User: Which surface of uroporphyrin-III methyltransferase does this antibody Fv cover?

Target: MIKVKRVYDPPEPDDGLRILVDRLWPRGVKKESAKIDLWLKEVAPSDELRRWFGHDPAKWEEFKARYAEELRGNPAFEELKRLAASGNITLLYAARDRAHNNAVVLKELLEKNT

Starting Fv: VH: EVQLVQSGAEVKKPGASVKVSCKASGYTFTNSLMYWVRQAPGQGLEWIGEILVYDRSTNFNEKFKSRATLTVDTSTSTAYLELSSLRSEDTAVYYCARGLYAEYWGQGTLVTVSS VL: DIQMTQSPSSLSASVGDRVTITCKASQNIYSLLAWFQQKPGKAPKGLIRSADTLESGVPSRFSGSGSGTDFTLTISSLQPEDFATYYCQQYLPPTATFGQGTKVEIK

Computed backbone of the complex, before any changes:
């Protein structure tokens, strides 16, 4: 099972492996209290793609397509596939928009393979 | 219940190849990761590599990368390890195990390499 | 590559003893560590995943702790069936590495 949660949401027992998928460490989060099992920053969108998207929902479908293309052959995405195939995982992100973020795209792509 | 059943013991000469099978049952084979691990007599566990079944992508311990081949047959739910250019130091029990943290193991296959 | 170092390599203990085994990683592996038990002539058996999560059917006298580079397996009250060799394994993709093992023997 693949969950998507804001990193600021409380950890829950059924979260499984908790993986931060943002390029930058989230502001105000202490490593020892966050229960982040893995920071997989290399799976995040490029800085160029992130700036172009700019949190604009009107660009969402194009963002998903361009991000999926960036993930083709990405070693960190290959690692994430293995983690997802081995048990429950939770993808953690910092963005305020819960519906239009990198973790949502990753979940969609991983579910196509499982 | 999850089961991993391996092929029987093999005796080989140096320079030969061996192919060990691992038949899986009790879970969805195509959604899984398979490890291969070996243990030489009196020694510890040594990771050989892994295969992700649905896309057949692999990762290897660099020690084995040039000689090991991992494959799967989804029609029979069977994973295979082939090790070529065998040497006497390849004598070991070879295991398959499911998942990154190897929660289920096959019974092991003894491969003996002697002249 | 990530190296895993177990301590001690062997130990002798009596039934009822508290046993502690440590495992050190050469670099940060977060909580991506498993513990295994192996008896002679048998395949290894999973005890703990994710550093501290017991596998199904594992007795509660087993516990794991640690994160980053330093990890511990504890058996709170050793039982006759616990005399075995114990291994740690890091599984931070794209590789896995086992520790060299710790043999627990009856005193």
């Amino acid at each position: 099972m693949i969950k998507v949660k804001r990193v600021y949401d409380p950890p829950e027992p059924d979260d499984g492996l908790r993986i931060l998928v943002d390029r930058l460490w989230p502001r105000g989060v202490k490593k020892e209290s966050a229960k982040i099992d893995l920071w997989l920053k290399e799976v995040a969108p490029s800085d160029e793609l992130r700036r172009w998207f700019g949190h604009d929902p009107a660009k969402w479908e194009e963002f998903k397509a361009r991000y999926a293309e960036e993930l083709r052959g990405n070693p960190a995405f290959e690692e994430l596939k293995r983690l997802a195939a081995s048990g429950n995982i939770t993808l953690l992100y910092a963005a305020r928009d819960r519906a239009h973020n990198n973790a949502v795209v990753l979940k969609e792509l991983l579910e196509k393979n499982t | 219940e999850v089961q991993l059943v391996q092929s029987g013991a093999e005796v080989k000469k140096p320079g030969a190849s061996v192919k060990v099978s691992c038949k899986a049952s009790g879970y969805t084979f195509t959604n899984s990761l398979m490890y291969w691990v070996r243990q030489a007599p009196g020694q510890g566990l040594e990771w050989i590599g892994e295969i992700l079944v649905y896309d057949r992508s692999t990762n290897f311990n660099e020690k084995f990368k040039s000689r090991a081949t991992l494959t799967v047959d989804t029609s029979t739910s069977t994973a295979y390890l082939e090790l070529s250019s065998l040497r006497s130091e390849d004598t070991a029990v070879y295991y398959c195990a499911r998942g990154l943290y190897a929660e289920y193991w096959g019974q092991g296959t003894l491969v003996t390499v002697s002249s | 590559d990530i190296q895993m170092t177990q301590s001690p390599s062997s130990l002798s203990a009596s039934v009822g003893d508290r046993v502690t085994i440590t495992c050190k990683a050469s670099q940060n592996i977060y909580s991506l560590l498993a513990w295994f038990q192996q008896k002679p002539g048998k395949a290894p058996k999973g005890l703990i995943r994710s550093a501290d999560t017991l596998e199904s059917g594992v007795p509660s006298r087993f516990s794991g702790s640690g994160s980053g580079t330093d990890f511990t397996l504890t058996i709170s009250s050793l039982q006759p069936e616990d005399f075995a060799t114990y291994y740690c394994q890091q599984y931070l993709p794209p590789t896995a590495t086992f520790g060299q093992g710790t043999k627990v023997e009856i005193k």

Model: Mainly a helix around target Arg82, which forms a salt bridge with heavy Glu50 and packs against heavy Leu33 and Leu52. Heavy Asp55 pairs with target Lys81, and heavy Leu100 and Tyr101 meet target Ser86. At the edges, the heavy chain reaches the target's C-terminus, while the light chain covers target Leu17 and Leu38. Numbering runs sequentially along each chain. All structures and binding outcomes here are computed, not measured.

User: Does binding survive glycine in place of heavy Ala102 and leucine in place of light Ala96?

Model: Yes, and it is predicted to improve greatly. Neither position holds a steady target contact before or after, so contacts don't explain the gain. This variant becomes the parent, the design that further mutations build on and are compared with.

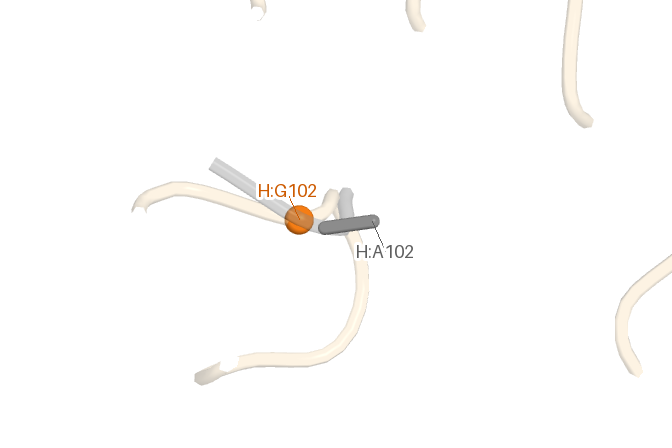
Glycine in place of heavy Ala102, with no target residue near enough to draw; close-ups show old side chains gray, new ones orange and target residues blue. Only one of the repeated predictions is pictured each time, with dashes for its possible hydrogen bonds; the text goes by what most predictions agree on, which may be fewer bonds.

User: Claim: isoleucine in place of heavy Tyr101, with leucine in place of light Pro94, makes a better binder. Agree or disagree?

Model: Disagree; predicted binding is far worse. In the parent, heavy Tyr101 rests against target Ser86 and hydrogen-bonds to its backbone, while light Pro94 has no stable contact. The variant cannot be placed reliably, so the cause stays open and the parent stands.

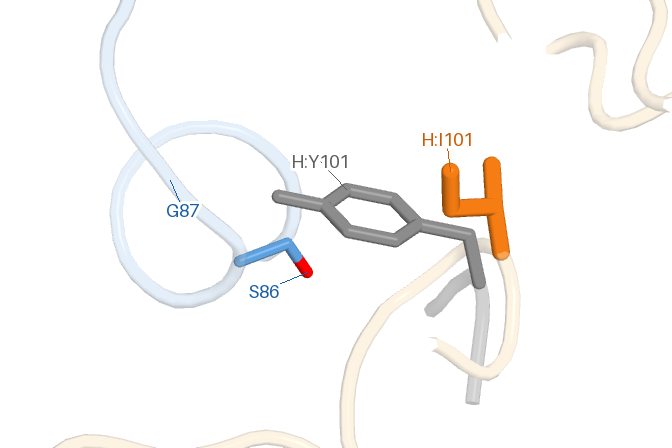
Isoleucine in place of heavy Tyr101, near target Ser86 and Gly87.

User: Is phenylalanine in place of heavy Leu33, with alanine in place of light Leu32, bad news?

Model: Yes, modelled binding suffers badly. Heavy Leu33 lies against target Arg82, and light Leu32 against target Leu17 and Leu38. No dependable complex emerges; the ring may crowd the helix, or alanine may leave the hydrophobic patch uncovered.

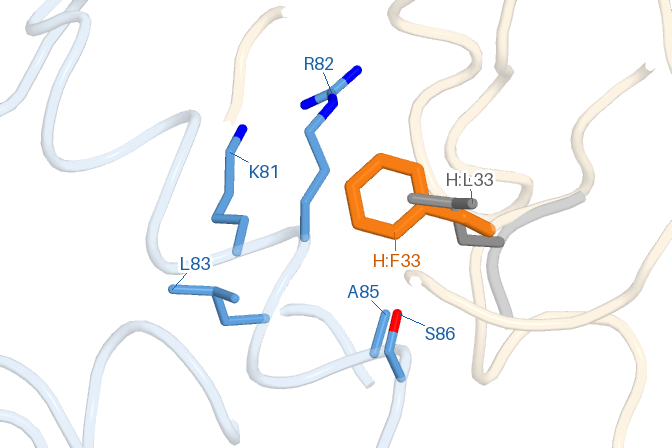
Phenylalanine in place of heavy Leu33, overlaid on the parent's pose near target Arg82.

User: May I ask whether it hurts to put isoleucine in place of heavy Leu33, threonine in place of light Leu32 and serine in place of light Pro94?

Model: It does, severely, by prediction. The same two leucines go, and the binding geometry becomes uncertain. Isoleucine and threonine branch near the backbone and may not reproduce leucine's fit, though the serine could also contribute.

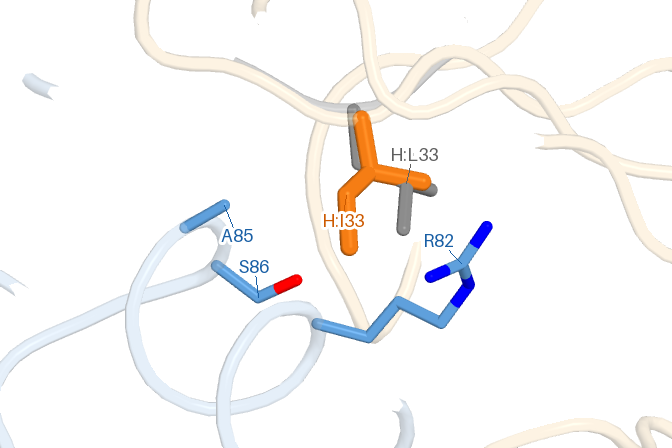
Isoleucine in place of heavy Leu33, overlaid on the parent's pose near target Arg82, Ala85 and Ser86.

User: What about isoleucine in place of Ser32, glutamine in place of Glu50 and threonine in place of Leu100, all heavy? Worth it?

Model: Probably not; binding is predicted to fall sharply. Heavy Ser32 only grazes target Ala85, but heavy Glu50 offsets the charge of target Arg82, which neutral glutamine cannot do. Heavy Leu100 packs against target Arg82, Leu83 and Ser86. Lost charge or packing is plausible, although there is no trustworthy structure to check.

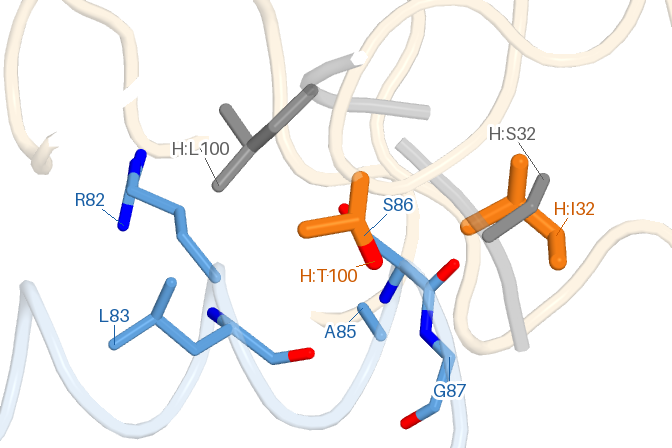
Threonine in place of heavy Leu100 and isoleucine in place of heavy Ser32, overlaid on the parent's pose near target Ala85 and Ser86.

User: True or false: binding weakens with methionine in place of Tyr54, tryptophan in place of Ser57 and phenylalanine in place of Leu100, all heavy.

Model: True, it is computed to be much weaker. Heavy Tyr54 touches target Asn113, and heavy Ser57 hydrogen-bonds to target Arg82. The variant's placement is unresolved, but two bulky new rings might crowd that arginine's helix.

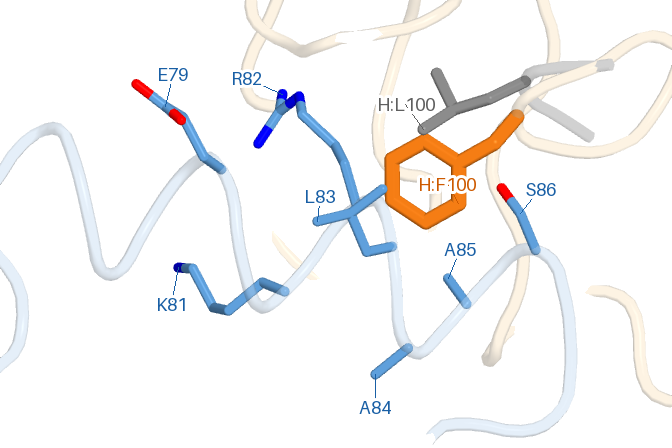
Phenylalanine in place of heavy Leu100, overlaid on the parent's pose near target Arg82, Leu83 and Ser86.

User: Does binding hold up with phenylalanine in place of light Leu92 and leucine in place of light Pro94?

Model: Yes, predicted binding improves, making this the parent. Light Leu92 merely brushes target Leu38, whereas phenylalanine packs against target Leu38, Leu40 and Glu79. Light Leu94, unlike the proline, engages target Pro75, Glu78 and Glu79, with a backbone hydrogen bond to the last. Removing proline frees a backbone NH, which may help.

Light Tyr91 and Thr95 gain backbone hydrogen bonds to target Arg82, while heavy Ser57 loses its bonds there. The same leucine fares poorly alongside heavy Ile101, so its companions appear to matter.

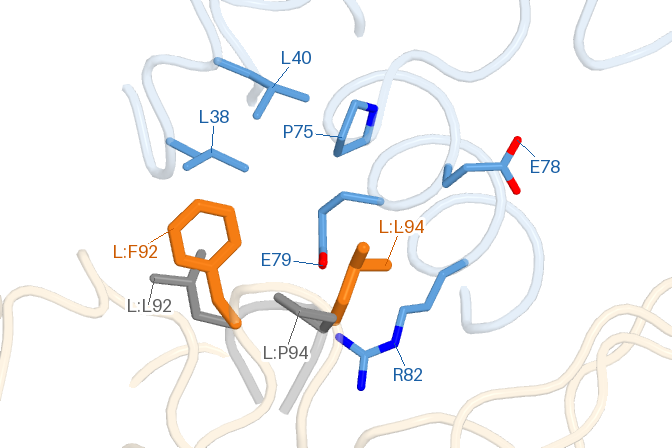
Leucine in place of light Pro94 and phenylalanine in place of light Leu92, near target Leu38, Leu40, Pro75 and Glu79.

User: Claim: asparagine in place of Phe92, isoleucine in place of Leu94 and serine in place of Leu96, all light, improve binding. Agree?

Model: Disagree; expected binding is far poorer. Light Leu96 only skims target Arg82, but light Phe92 and Leu94 provide broad packing. With no convincing arrangement to inspect, reduced hydrophobic surface and altered loop shape are only possible causes.

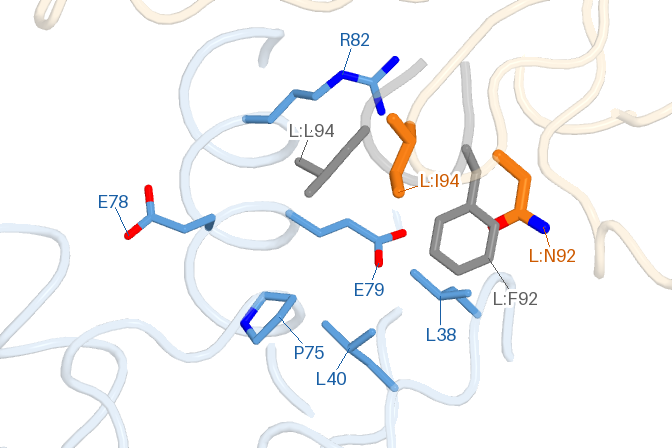
Isoleucine in place of light Leu94 and asparagine in place of light Phe92, near target Leu38, Glu78 and Glu79.

User: Frankly, is threonine in place of heavy Leu100, with isoleucine in place of light Leu94, bad news?

Model: Yes, predicted binding drops steeply. Each leucine combines packing with a backbone hydrogen bond, to target Ser86 and Glu79 respectively. Branching nearer the backbone might disturb either, but the new contacts are unknown and neither mutation is tested alone.

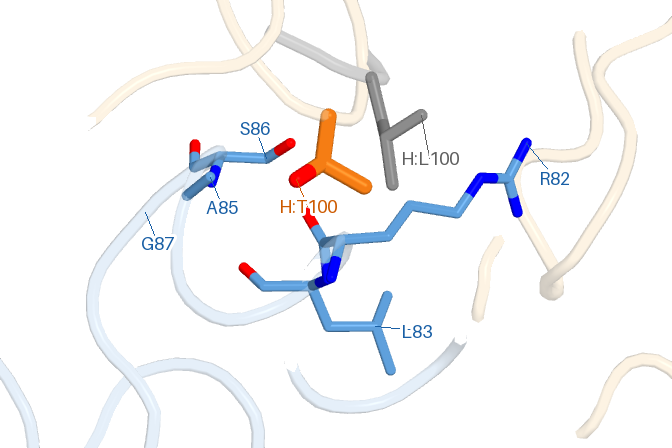
Threonine in place of heavy Leu100, overlaid on the parent's pose near target Arg82, Leu83 and Ser86.

User: I'd like to know whether binding is harmed by phenylalanine in place of heavy Leu33, tyrosine in place of heavy Leu52 and arginine in place of light Thr95.

Model: Yes, the predicted harm is large. All three original residues meet target Arg82, the leucines by packing and the threonine through its backbone. No clear binding mode appears. The rings may be too big, or the added positive charge may repel that target arginine.

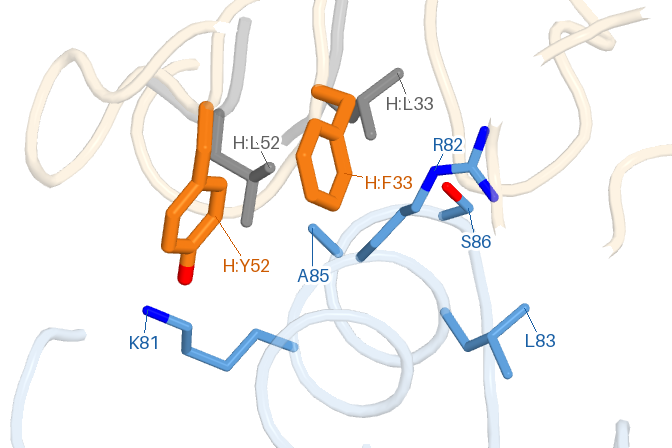
Tyrosine in place of heavy Leu52 and phenylalanine in place of heavy Leu33, overlaid on the parent's pose near target Lys81 and Arg82.

User: Is serine in place of heavy Leu52, with phenylalanine in place of light Tyr30, worth it?

Model: Probably not; a major loss is expected. Heavy Leu52 lies along target Lys81 and Arg82, whose long carbon stems suit a nonpolar neighbour, and light Tyr30 covers target Leu38. Serine may be too small, or the tyrosine hydroxyl may matter; the modelled complex is too uncertain to say.

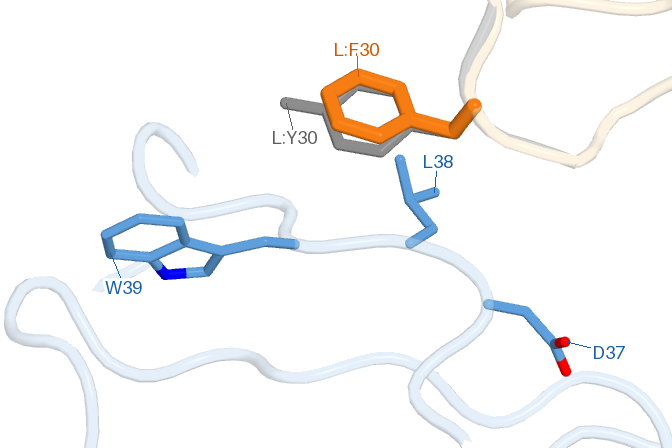
Phenylalanine in place of light Tyr30, overlaid on the parent's pose near target Asp37, Leu38 and Trp39.

User: True or false: binding loosens with asparagine in place of heavy Ser57, proline in place of heavy Tyr101 and glycine in place of light Pro93.

Model: False; it is predicted to tighten, and all three mutations join the parent. Heavy Asn57 hydrogen-bonds to target Glu78, where the serine has no lasting contact. Light Gly93 turns proline's faint touch on target Glu79 and Arg82 into backbone hydrogen bonds, perhaps through glycine's flexibility. Light Ser31 also gains a backbone bond with target Asp37.

In exchange, heavy Pro101 gives up target Ser86, light Phe92 leaves target Leu40 and Glu79, and light Leu94 leaves target Pro75. No single mutation can take the credit.

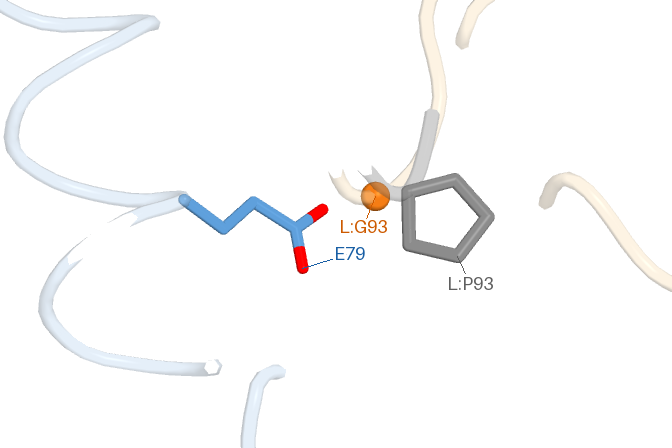
Glycine in place of light Pro93, near target Glu79.

User: Does binding stay intact with isoleucine in place of light Leu32 and leucine in place of light Tyr91?

Model: No, computed binding weakens drastically. Light Leu32 covers target Leu17 and Leu38, and light Tyr91 bonds to target Arg82 through its backbone. Both replacements are hydrophobic, hinting that shape matters, though the variant has no reliable fit to examine.

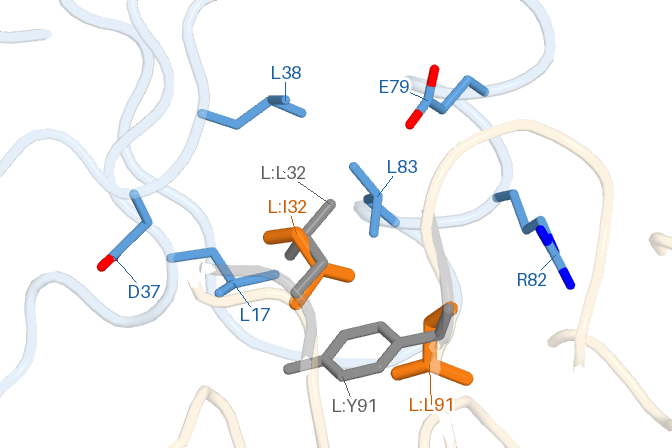
Isoleucine in place of light Leu32 and leucine in place of light Tyr91, near target Leu17, Leu38 and Arg82.

User: Claim: phenylalanine in place of heavy Asn31, with threonine in place of heavy Gly99, beats the parent. Agree or disagree?

Model: Disagree; it is predicted to bind worse. Phenylalanine packs against target Thr114 as the asparagine does, and threonine rests on target Ser86, which the glycine scarcely reaches. These contacts don't account for the decline.

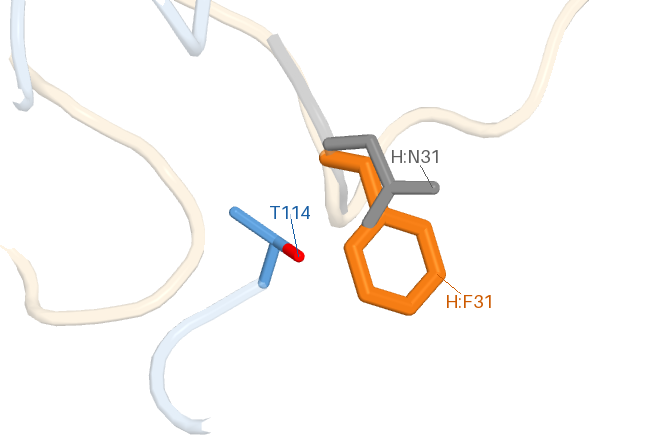
Phenylalanine in place of heavy Asn31, near target Thr114.

User: Is tryptophan in place of heavy Leu33, with histidine in place of heavy Tyr54, bad for binding?

Model: Yes, predicted binding suffers greatly. In this parent, heavy Tyr54 hydrogen-bonds to the backbone of target Lys112 and lies against target Asn113 and Thr114. Histidine may fall short, and tryptophan may not fit beside target Arg82, but the variant's position remains doubtful.

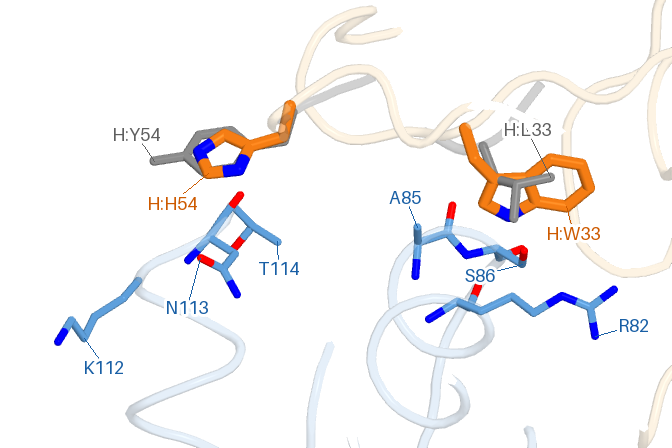
Tryptophan in place of heavy Leu33 and histidine in place of heavy Tyr54, overlaid on the parent's pose near target Arg82, Lys112 and Asn113.

User: Which design is best overall?

Model: The one carrying heavy Asn57, Pro101 and Gly102 with light Phe92, Gly93, Leu94 and Leu96. Its interface is confidently modelled, and its predicted binding is far better than the starting design's.

Final Fv: VH: EVQLVQSGAEVKKPGASVKVSCKASGYTFTNSLMYWVRQAPGQGLEWIGEILVYDRNTNFNEKFKSRATLTVDTSTSTAYLELSSLRSEDTAVYYCARGLPGEYWGQGTLVTVSS VL: DIQMTQSPSSLSASVGDRVTITCKASQNIYSLLAWFQQKPGKAPKGLIRSADTLESGVPSRFSGSGSGTDFTLTISSLQPEDFATYYCQQYFGLTLTFGQGTKVEIK

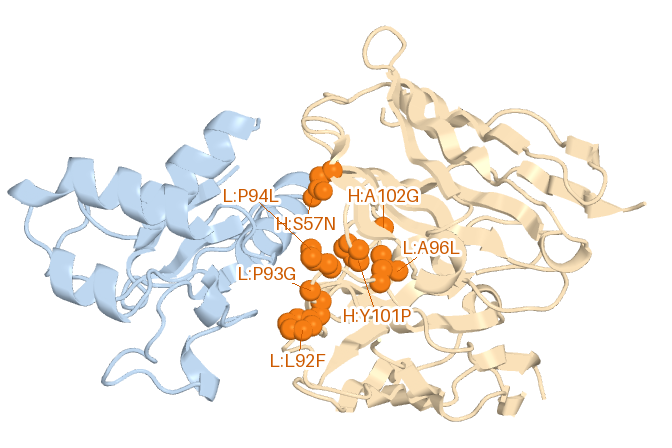
The final complex, with the target pale blue, the binder pale orange and side chains that differ from the start as orange spheres.

User: What does this target want from a binder?

Model: The predictions favor surrounding target Arg82 with an acid at heavy 50, leucines at heavy 33, 52 and 100, and backbone hydrogen bonds from light 91, 93 and 95. Along the same helix, they favor heavy Asp55 opposite target Lys81, polar heavy Asn57 at target Glu78, and light Leu94 against target Glu78 and Glu79. Light Tyr30, Leu32 and Phe92 give hydrophobic cover around target Leu38, while heavy Tyr54 holds the target's C-terminal end.

They disfavor variants with aromatic rings at heavy 33, 52 or 100, smaller or beta-branched substitutes for the interface leucines, or a lost acid or added base near target Arg82. Because these mutations all come in combinations, each warning is an inference.